A helical minibinder against a bacterial Rrf2 family regulator

Our site centers on a phenylalanine that sits at the end of a helix, with acidic side chains on one side and a greasy patch on the other. It belongs to our target, a bacterial transcriptional regulator of the Rrf2 family.

Here is the target: MLFSHSAAYAIRALVWLACQPKETRWLATDVAREERIPQPYLSKVLGTLKAEGFVNSIRGPRGGYALAEDPSRITLRRIASLFDSEDRLNECVLAYGDCGSCNSCPMSALWHDHSEAISSFLDFITIEALAMRSKHRTDAGDDTHGHA

And here is the 93-residue starting binder, our first parent sequence: GSKRKKAKRELRRLGRKVNRFIRKSLKEVKKAKNKKKAAKKALKKAKKKFRKDFNKVFLMIMDLDEDEREEPESLLLSILITVARFKRALRKQ

Structure prediction before any mutation:
């Protein structure tokens, strides 16, 4: 899998928050309900995101979480790196150890190009881009009528 | 349709920009006194320079009907592979 469960939940939570009006705040329970993320898991994830400055929170009955950073500056790489070890990101797909530890890799240069292209995708694509796509799909509606 | 043609035009434009930047960057790194430092700087500069462009073309592709996405996705993949090859070339410095 490209992301751990924690990284995936973090990305989903940030995308959801980026879709909300800028001055709103949301409890972990609100985000968990809306995104159907297990609540104990999400609370941990939001804590990590807060510690790293991606979200902030206010305590009290009107408190909650909001984005602390411009989502156009939050790449998928930055979030994946919080929850996934560098070893996992460099791990050989065939489990020989770190990538480059083989004398003769049975995978091809084509595999390495595609693997690095996926890595490049994470380096560029942002929470804002995913949020804008998510809003666009909602506005366009869910038209399931196929071609007759 | 017209969205697919527009997405393809923007992807080809991005590809040209990326290729030009890479050629220039590799020349500059080759001439640099500290090639390893110059390579790191060039990669950082590429990520910052093209972040908005990549996000724009990604959203343009996702706005297409699923059956119109194949060629634009292939163009984007080609550009990402070009960036990956640049990263590999920089590591050899």
């Amino acid at each position: 899998m490209l992301f751990s469960h924690s990284a995936a939940y973090a990305i989903r939570a940030l995308v959801w928050l980026a879709c909300q009006p800028k001055e709103t705040r949301w409890l972990a329970t609100d985000v968990a309900r809306e995104e159907r993320i297990p609540q104990p898991y999400l609370s941990k994830v939001l804590g990590t995101l807060k510690a790293e400055g991606f979200v902030n929170s206010i305590r009290g009955p009107r408190g909650g979480y909001a984005l602390a950073e411009d989502p156009s500056r939050i790449t998928l790489r930055r979030i994946a790196s919080l929850f996934d070890s560098e070893d996992r990101l460099n791990e050989c797909v065939l489990a020989y150890g770190d990538c480059g530890s083989c004398n003769s890799c049975p995978m091809s240069a084509l595999w390495h190009d595609h693997s690095e292209a996926i890595s490049s995708f994470l380096d560029f694509i942002t929470i804002e881009a995913l949020a804008m796509r998510s809003k666009h799909r909602t506005d366009a509606g869910d038209d399931t009528h196929g071609h007759a | 349709g017209s969205k697919r043609k527009k997405a393809k035009r923007e992807l080809r434009r991005l590809g040209r920009k990326v290729n030009r930047f890479i050629r220039k960057s590799l020349k500059e790194v080759k001439k640099a006194k500290n090639k390893k430092k110059a390579a790191k700087k060039a990669l950082k500069k590429a990520k910052k320079k093209f972040r908005k462009d990549f996000n724009k073309v990604f959203l343009m592709i996702m706005d297409l009907d699923e059956d119109e996405r194949e060629e634009p996705e292939s163009l984007l993949l080609s550009i990402l592979i070009t960036v990956a090859r640049f990263k590999r070339a920089l590591r050899k410095q």

Every structure and binding effect we discuss comes from calculation, not experiment. That phenylalanine is target F124. The binder's second helix lies against it and the nearby I125, A129 and L130, while its third helix faces the acidic target residues D113, E116 and D123. Mutations always refer to the binder.

We begin with R51->Y + F54->V, in the second helix. R51 rests on target T126, near the like-charged target R73, and F54 leans on target F124. The predicted call: worse. No reliable placement emerges. Valine may be too short to reach the target's ring, but either mutation could be responsible.

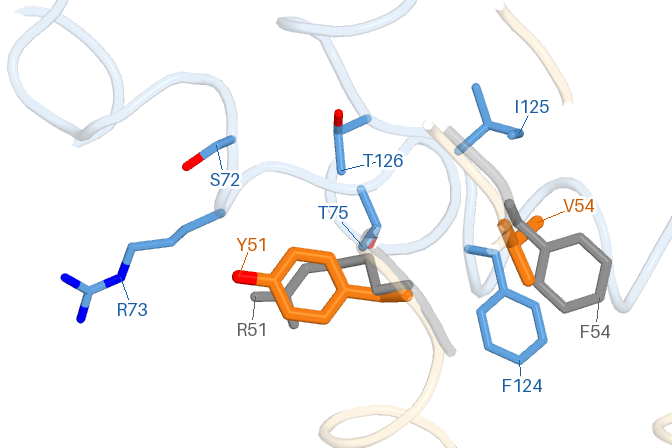
R51->Y + F54->V near target R73, F124 and T126, with old side chains gray, new ones orange and target residues blue. Only one of the repeated predictions is pictured each time, with dashes for its possible hydrogen bonds; some don't hold up in repeat predictions, and the text doesn't count them.

Next is D63->L + I81->W + R85->N + K87->T. D63 has no steady partner, I81 touches target D113, and R85 and K87 form salt bridges with target D113 and D123. In this variant, the binder's modelled hold is far weaker. Its position becomes uncertain, plausibly because it gives up positive charge facing an acidic surface.

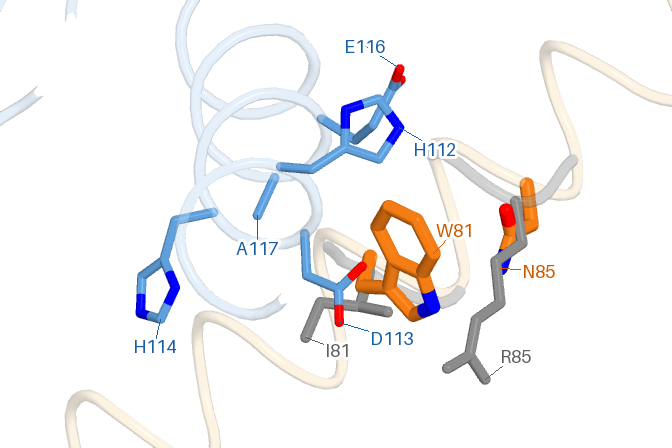
I81->W + R85->N beside target D113, H114 and E116.

Now take R69->K + A84->M, in the third helix. R69 lies near another positive charge, target R133, and A84 sits against target E116. Should these mutations be made, recognition is expected to deteriorate. We get no trustworthy geometry. Lysine preserves the charge, so crowding by methionine is the likelier suspect.

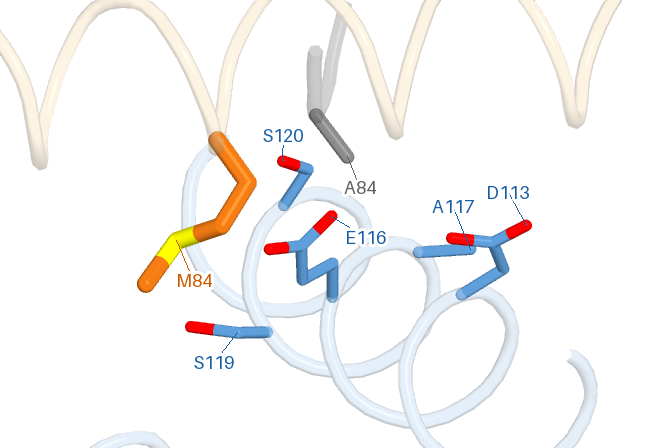
A84->M with target E116, A117 and S120.

Consider L59->M + L77->N + L80->I + R85->N. L59 contacts target A129 and M132, L77 meets target H114, L80 covers target A117, S120 and F121, and R85 pairs with target D113. Predicted affinity afterward: sharply reduced. The complex is poorly defined, and we cannot separate disturbed packing from the missing charge.

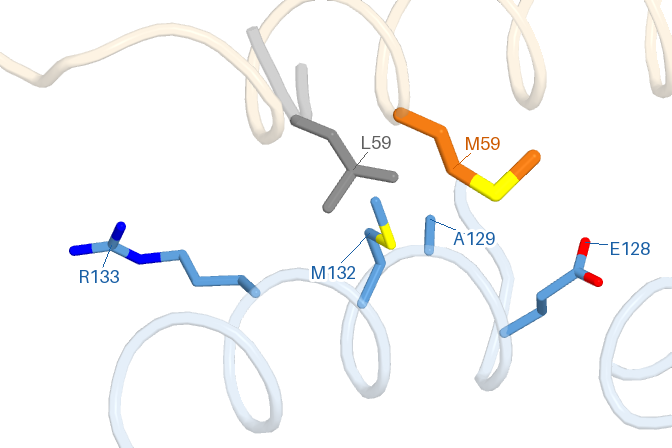
L59->M next to target A129 and M132.

In M62->L + R85->H, we replace a methionine lying on target R133 and the arginine paired with target D113. In simulations, this variant is predicted to bind about as favorably as the parent sequence. L62 stays against target R133 and adds a backbone hydrogen bond, while H85 hydrogen-bonds to target D113. That polar link may stand in for the salt bridge. We keep the parent sequence.

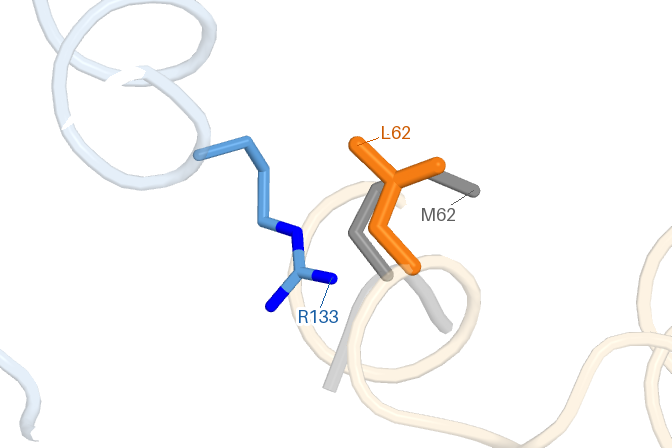
M62->L beside target R133.

R85->I changes only the arginine that bridges to target D113. The computed call: much worse. No convincing arrangement is found. Isoleucine offers a carboxylate neither charge nor hydrogen bond, which suggests this position needs a polar partner long enough to reach it.

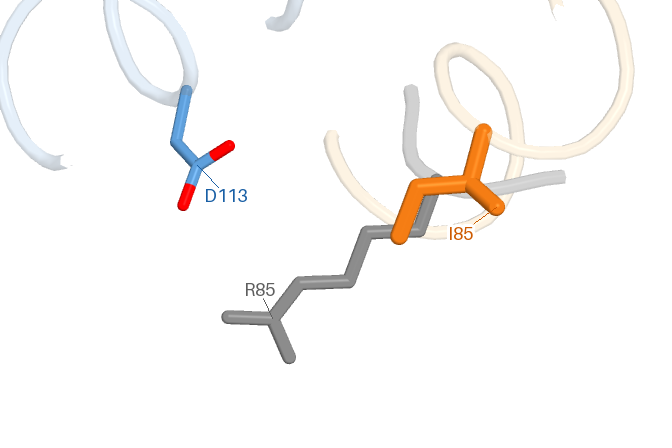
R85->I facing target D113.

We turn to L59->K + R69->F. The leucine lies on target A129 and M132, and the arginine is near target R133. The binder's predicted hold here is far weaker. It has no well-defined position. Putting a charge on a nonpolar patch may outweigh any relief from repulsion, though the phenylalanine could also hurt.

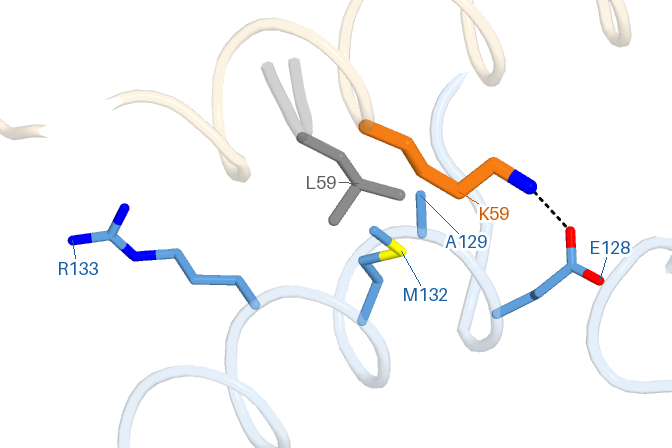
L59->K with target A129, M132 and R133.

Then comes A46->D + N55->V. A46 grazes target F124, while N55 hydrogen-bonds to the backbone of target F124 and T126, and to the T126 side chain. With these mutations, recognition is expected to continue about unaltered. The binder shifts, D46 finds no steady partner, and V55 settles on target A129, L130 and R133. Binder K47 loses its salt bridge to target D123. New packing seems to offset lost polar contacts, and the parent sequence stays.

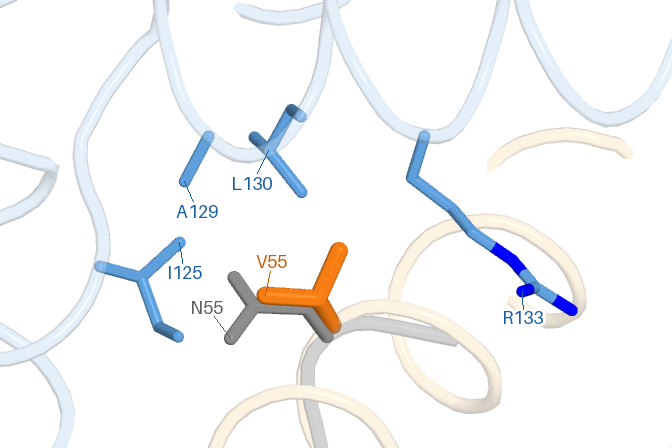
N55->V near target A129, L130 and R133, with the old binder superimposed on the new pose.

Our next design is F54->M + I81->R, at residues touching target F124 and D113 respectively. Computed affinity: improved. M54 keeps the contact with target F124, and R81 hydrogen-bonds to target H114, which binder L77 no longer touches. Flexible methionine may fit the ring well, and arginine plausibly suits the acidic neighborhood, but neither is tested alone. This becomes the parent sequence.

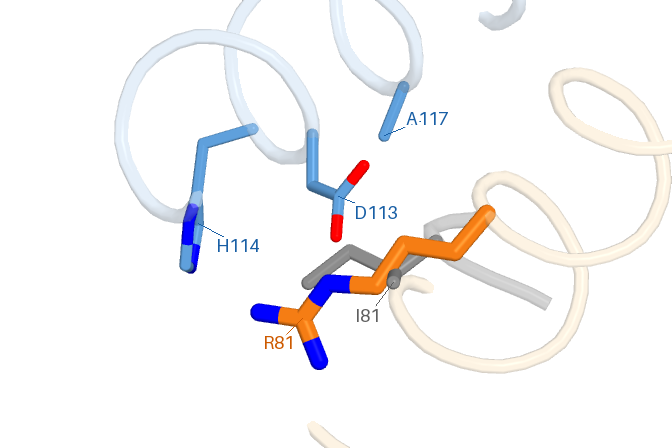
I81->R beside target D113, H114 and A117.

On that background we try R51->V + N55->D + R69->A + L80->F. R51 touches target T126, N55 bonds to the backbone around it, R69 neighbors target R133, and L80 covers target A117, S120 and F121. In simulations, the variant is computed to bind far less favorably than the parent sequence. Its placement is unresolved. Aspartate cannot donate hydrogen bonds as asparagine does and, unlike valine, brings a charge, but that is only one possible cause.

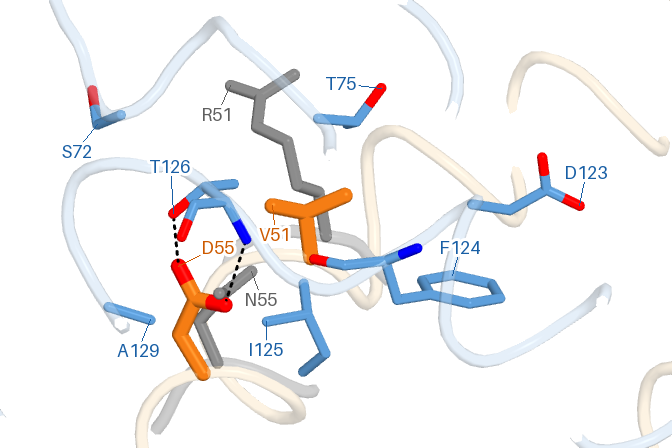
N55->D + R51->V around target F124, I125 and T126.

Now L76->F + V83->S + K87->L + K92->R. L76 and K92 have no steady contacts, V83 currently rests on target F124, and K87 bridges to target D123 while lying near the positive target R77. The predicted call: better. F76 reaches target F121, S83 brushes target S120 and F124, and L87 and R92 have no firm partners. Binder R85 gains a salt bridge to target E116, and R81 trades its bond with target H114 for contact with target A117. Aromatic packing and less repulsion may both contribute. All four mutations enter the parent sequence.

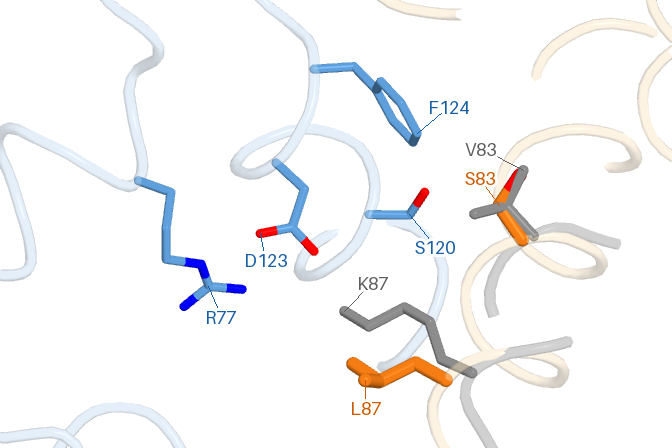
V83->S + K87->L among target R77, S120, D123 and F124.

Take R51->M + L80->Y. R51 now hydrogen-bonds to the backbone of target S72 and touches target T126, and L80 still covers target A117, S120 and F121. The modelled hold is much weaker. No dependable complex forms in the model. Methionine cannot supply arginine's hydrogen bond, and tyrosine may be too large for the leucine's place.

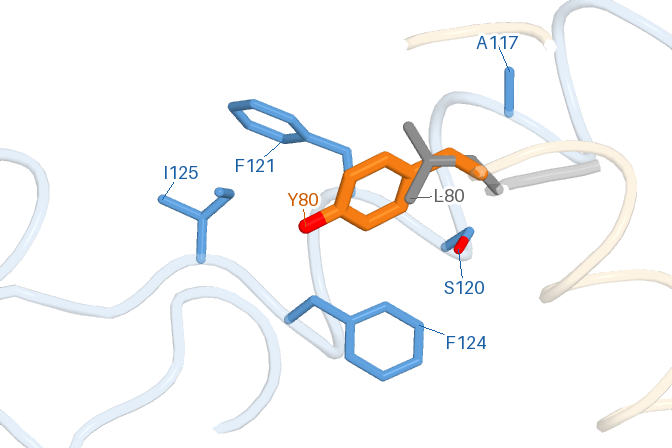
L80->Y against target A117, S120 and F121.

In F50->R + M54->V + A84->V + R85->D, the first two residues contact target F124, A84 meets target E116, and R85 bridges to target D113 and E116. Should these be made, recognition is predicted to deteriorate severely. The binder cannot be placed with confidence. Aspartate facing carboxylates probably repels, and packing around target F124 may suffer too.

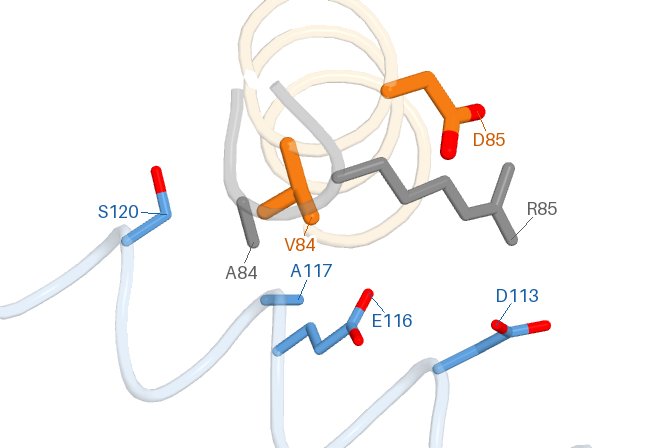
A84->V + R85->D opposite target D113 and E116.

A84->G removes just the methyl group resting on target E116. Predicted affinity after this mutation: improved. G84 only skims target E116 and S120, but its neighbors gain: S83 hydrogen-bonds to target S120, R85 lies against target E116, and L87 reaches target D123. R81 leaves target A117. Glycine usually costs helix stability, yet here it seems to let the helices nestle closer, consistent with the poorer designs containing methionine or valine. We carry it forward.

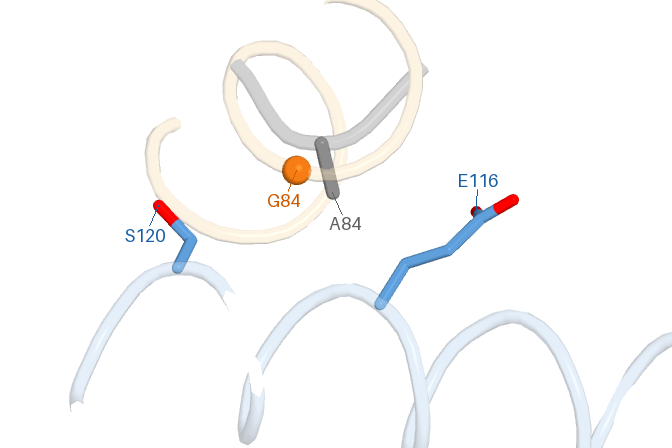
A84->G with target E116 and S120.

Consider L59->E + L87->K. L59 lies on target A129 and M132, and L87 on target D123 and F124. In simulations, this variant is predicted to bind less favorably than the parent sequence. E59 keeps those contacts but approaches the like-charged target E128. K87 bonds to target S119 and D123 but sits near target R77, and binder R91 loses its bridge to target D123. The new polar bonds apparently fail to repay the repulsion and lost nonpolar contact.

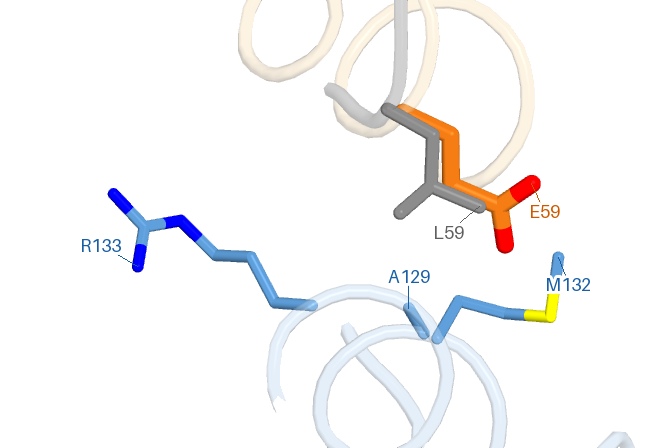
L59->E near target A129, M132 and R133.

Our best design is therefore the one completed by A84->G, which also carries F54->M + L76->F + I81->R + V83->S + K87->L + K92->R. It is predicted to bind far better than the start, with a confidently modelled interface.

Its sequence is: GSKRKKAKRELRRLGRKVNRFIRKSLKEVKKAKNKKKAAKKALKKAKKKFRKDMNKVFLMIMDLDEDEREEPESLFLSILRTSGRFLRALRRQ

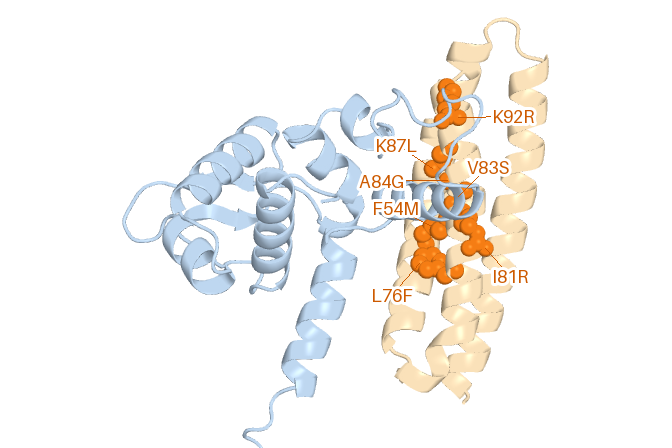
The final complex, with the target pale blue, the binder pale orange and side chains differing from the start as orange spheres.

So what does this target want? The predictions favor a nonpolar core: binder F50, M54 and L87 around target F124, F58 on target F121, I125, A129 and L130, and leucines at 59 and 80. They favor hydrogen-bond donors near the target's backbone, R51 and N55, although a design with valine at 55 does about as well in a shifted pose. Facing the acidic target D113, E116 and D123, they favor positive binder residues at 47, 81, 85, 88 and 91, with small residues, S83 and G84, where the helices meet.

The clearest thing to avoid is a nonpolar side chain such as isoleucine at binder position 85. The predictions also disfavor a negative charge there, any charge at 59, aromatic rings at 80, bulk at 84, valine at 54 and the loss of R51, though those lessons come from designs with several mutations at once.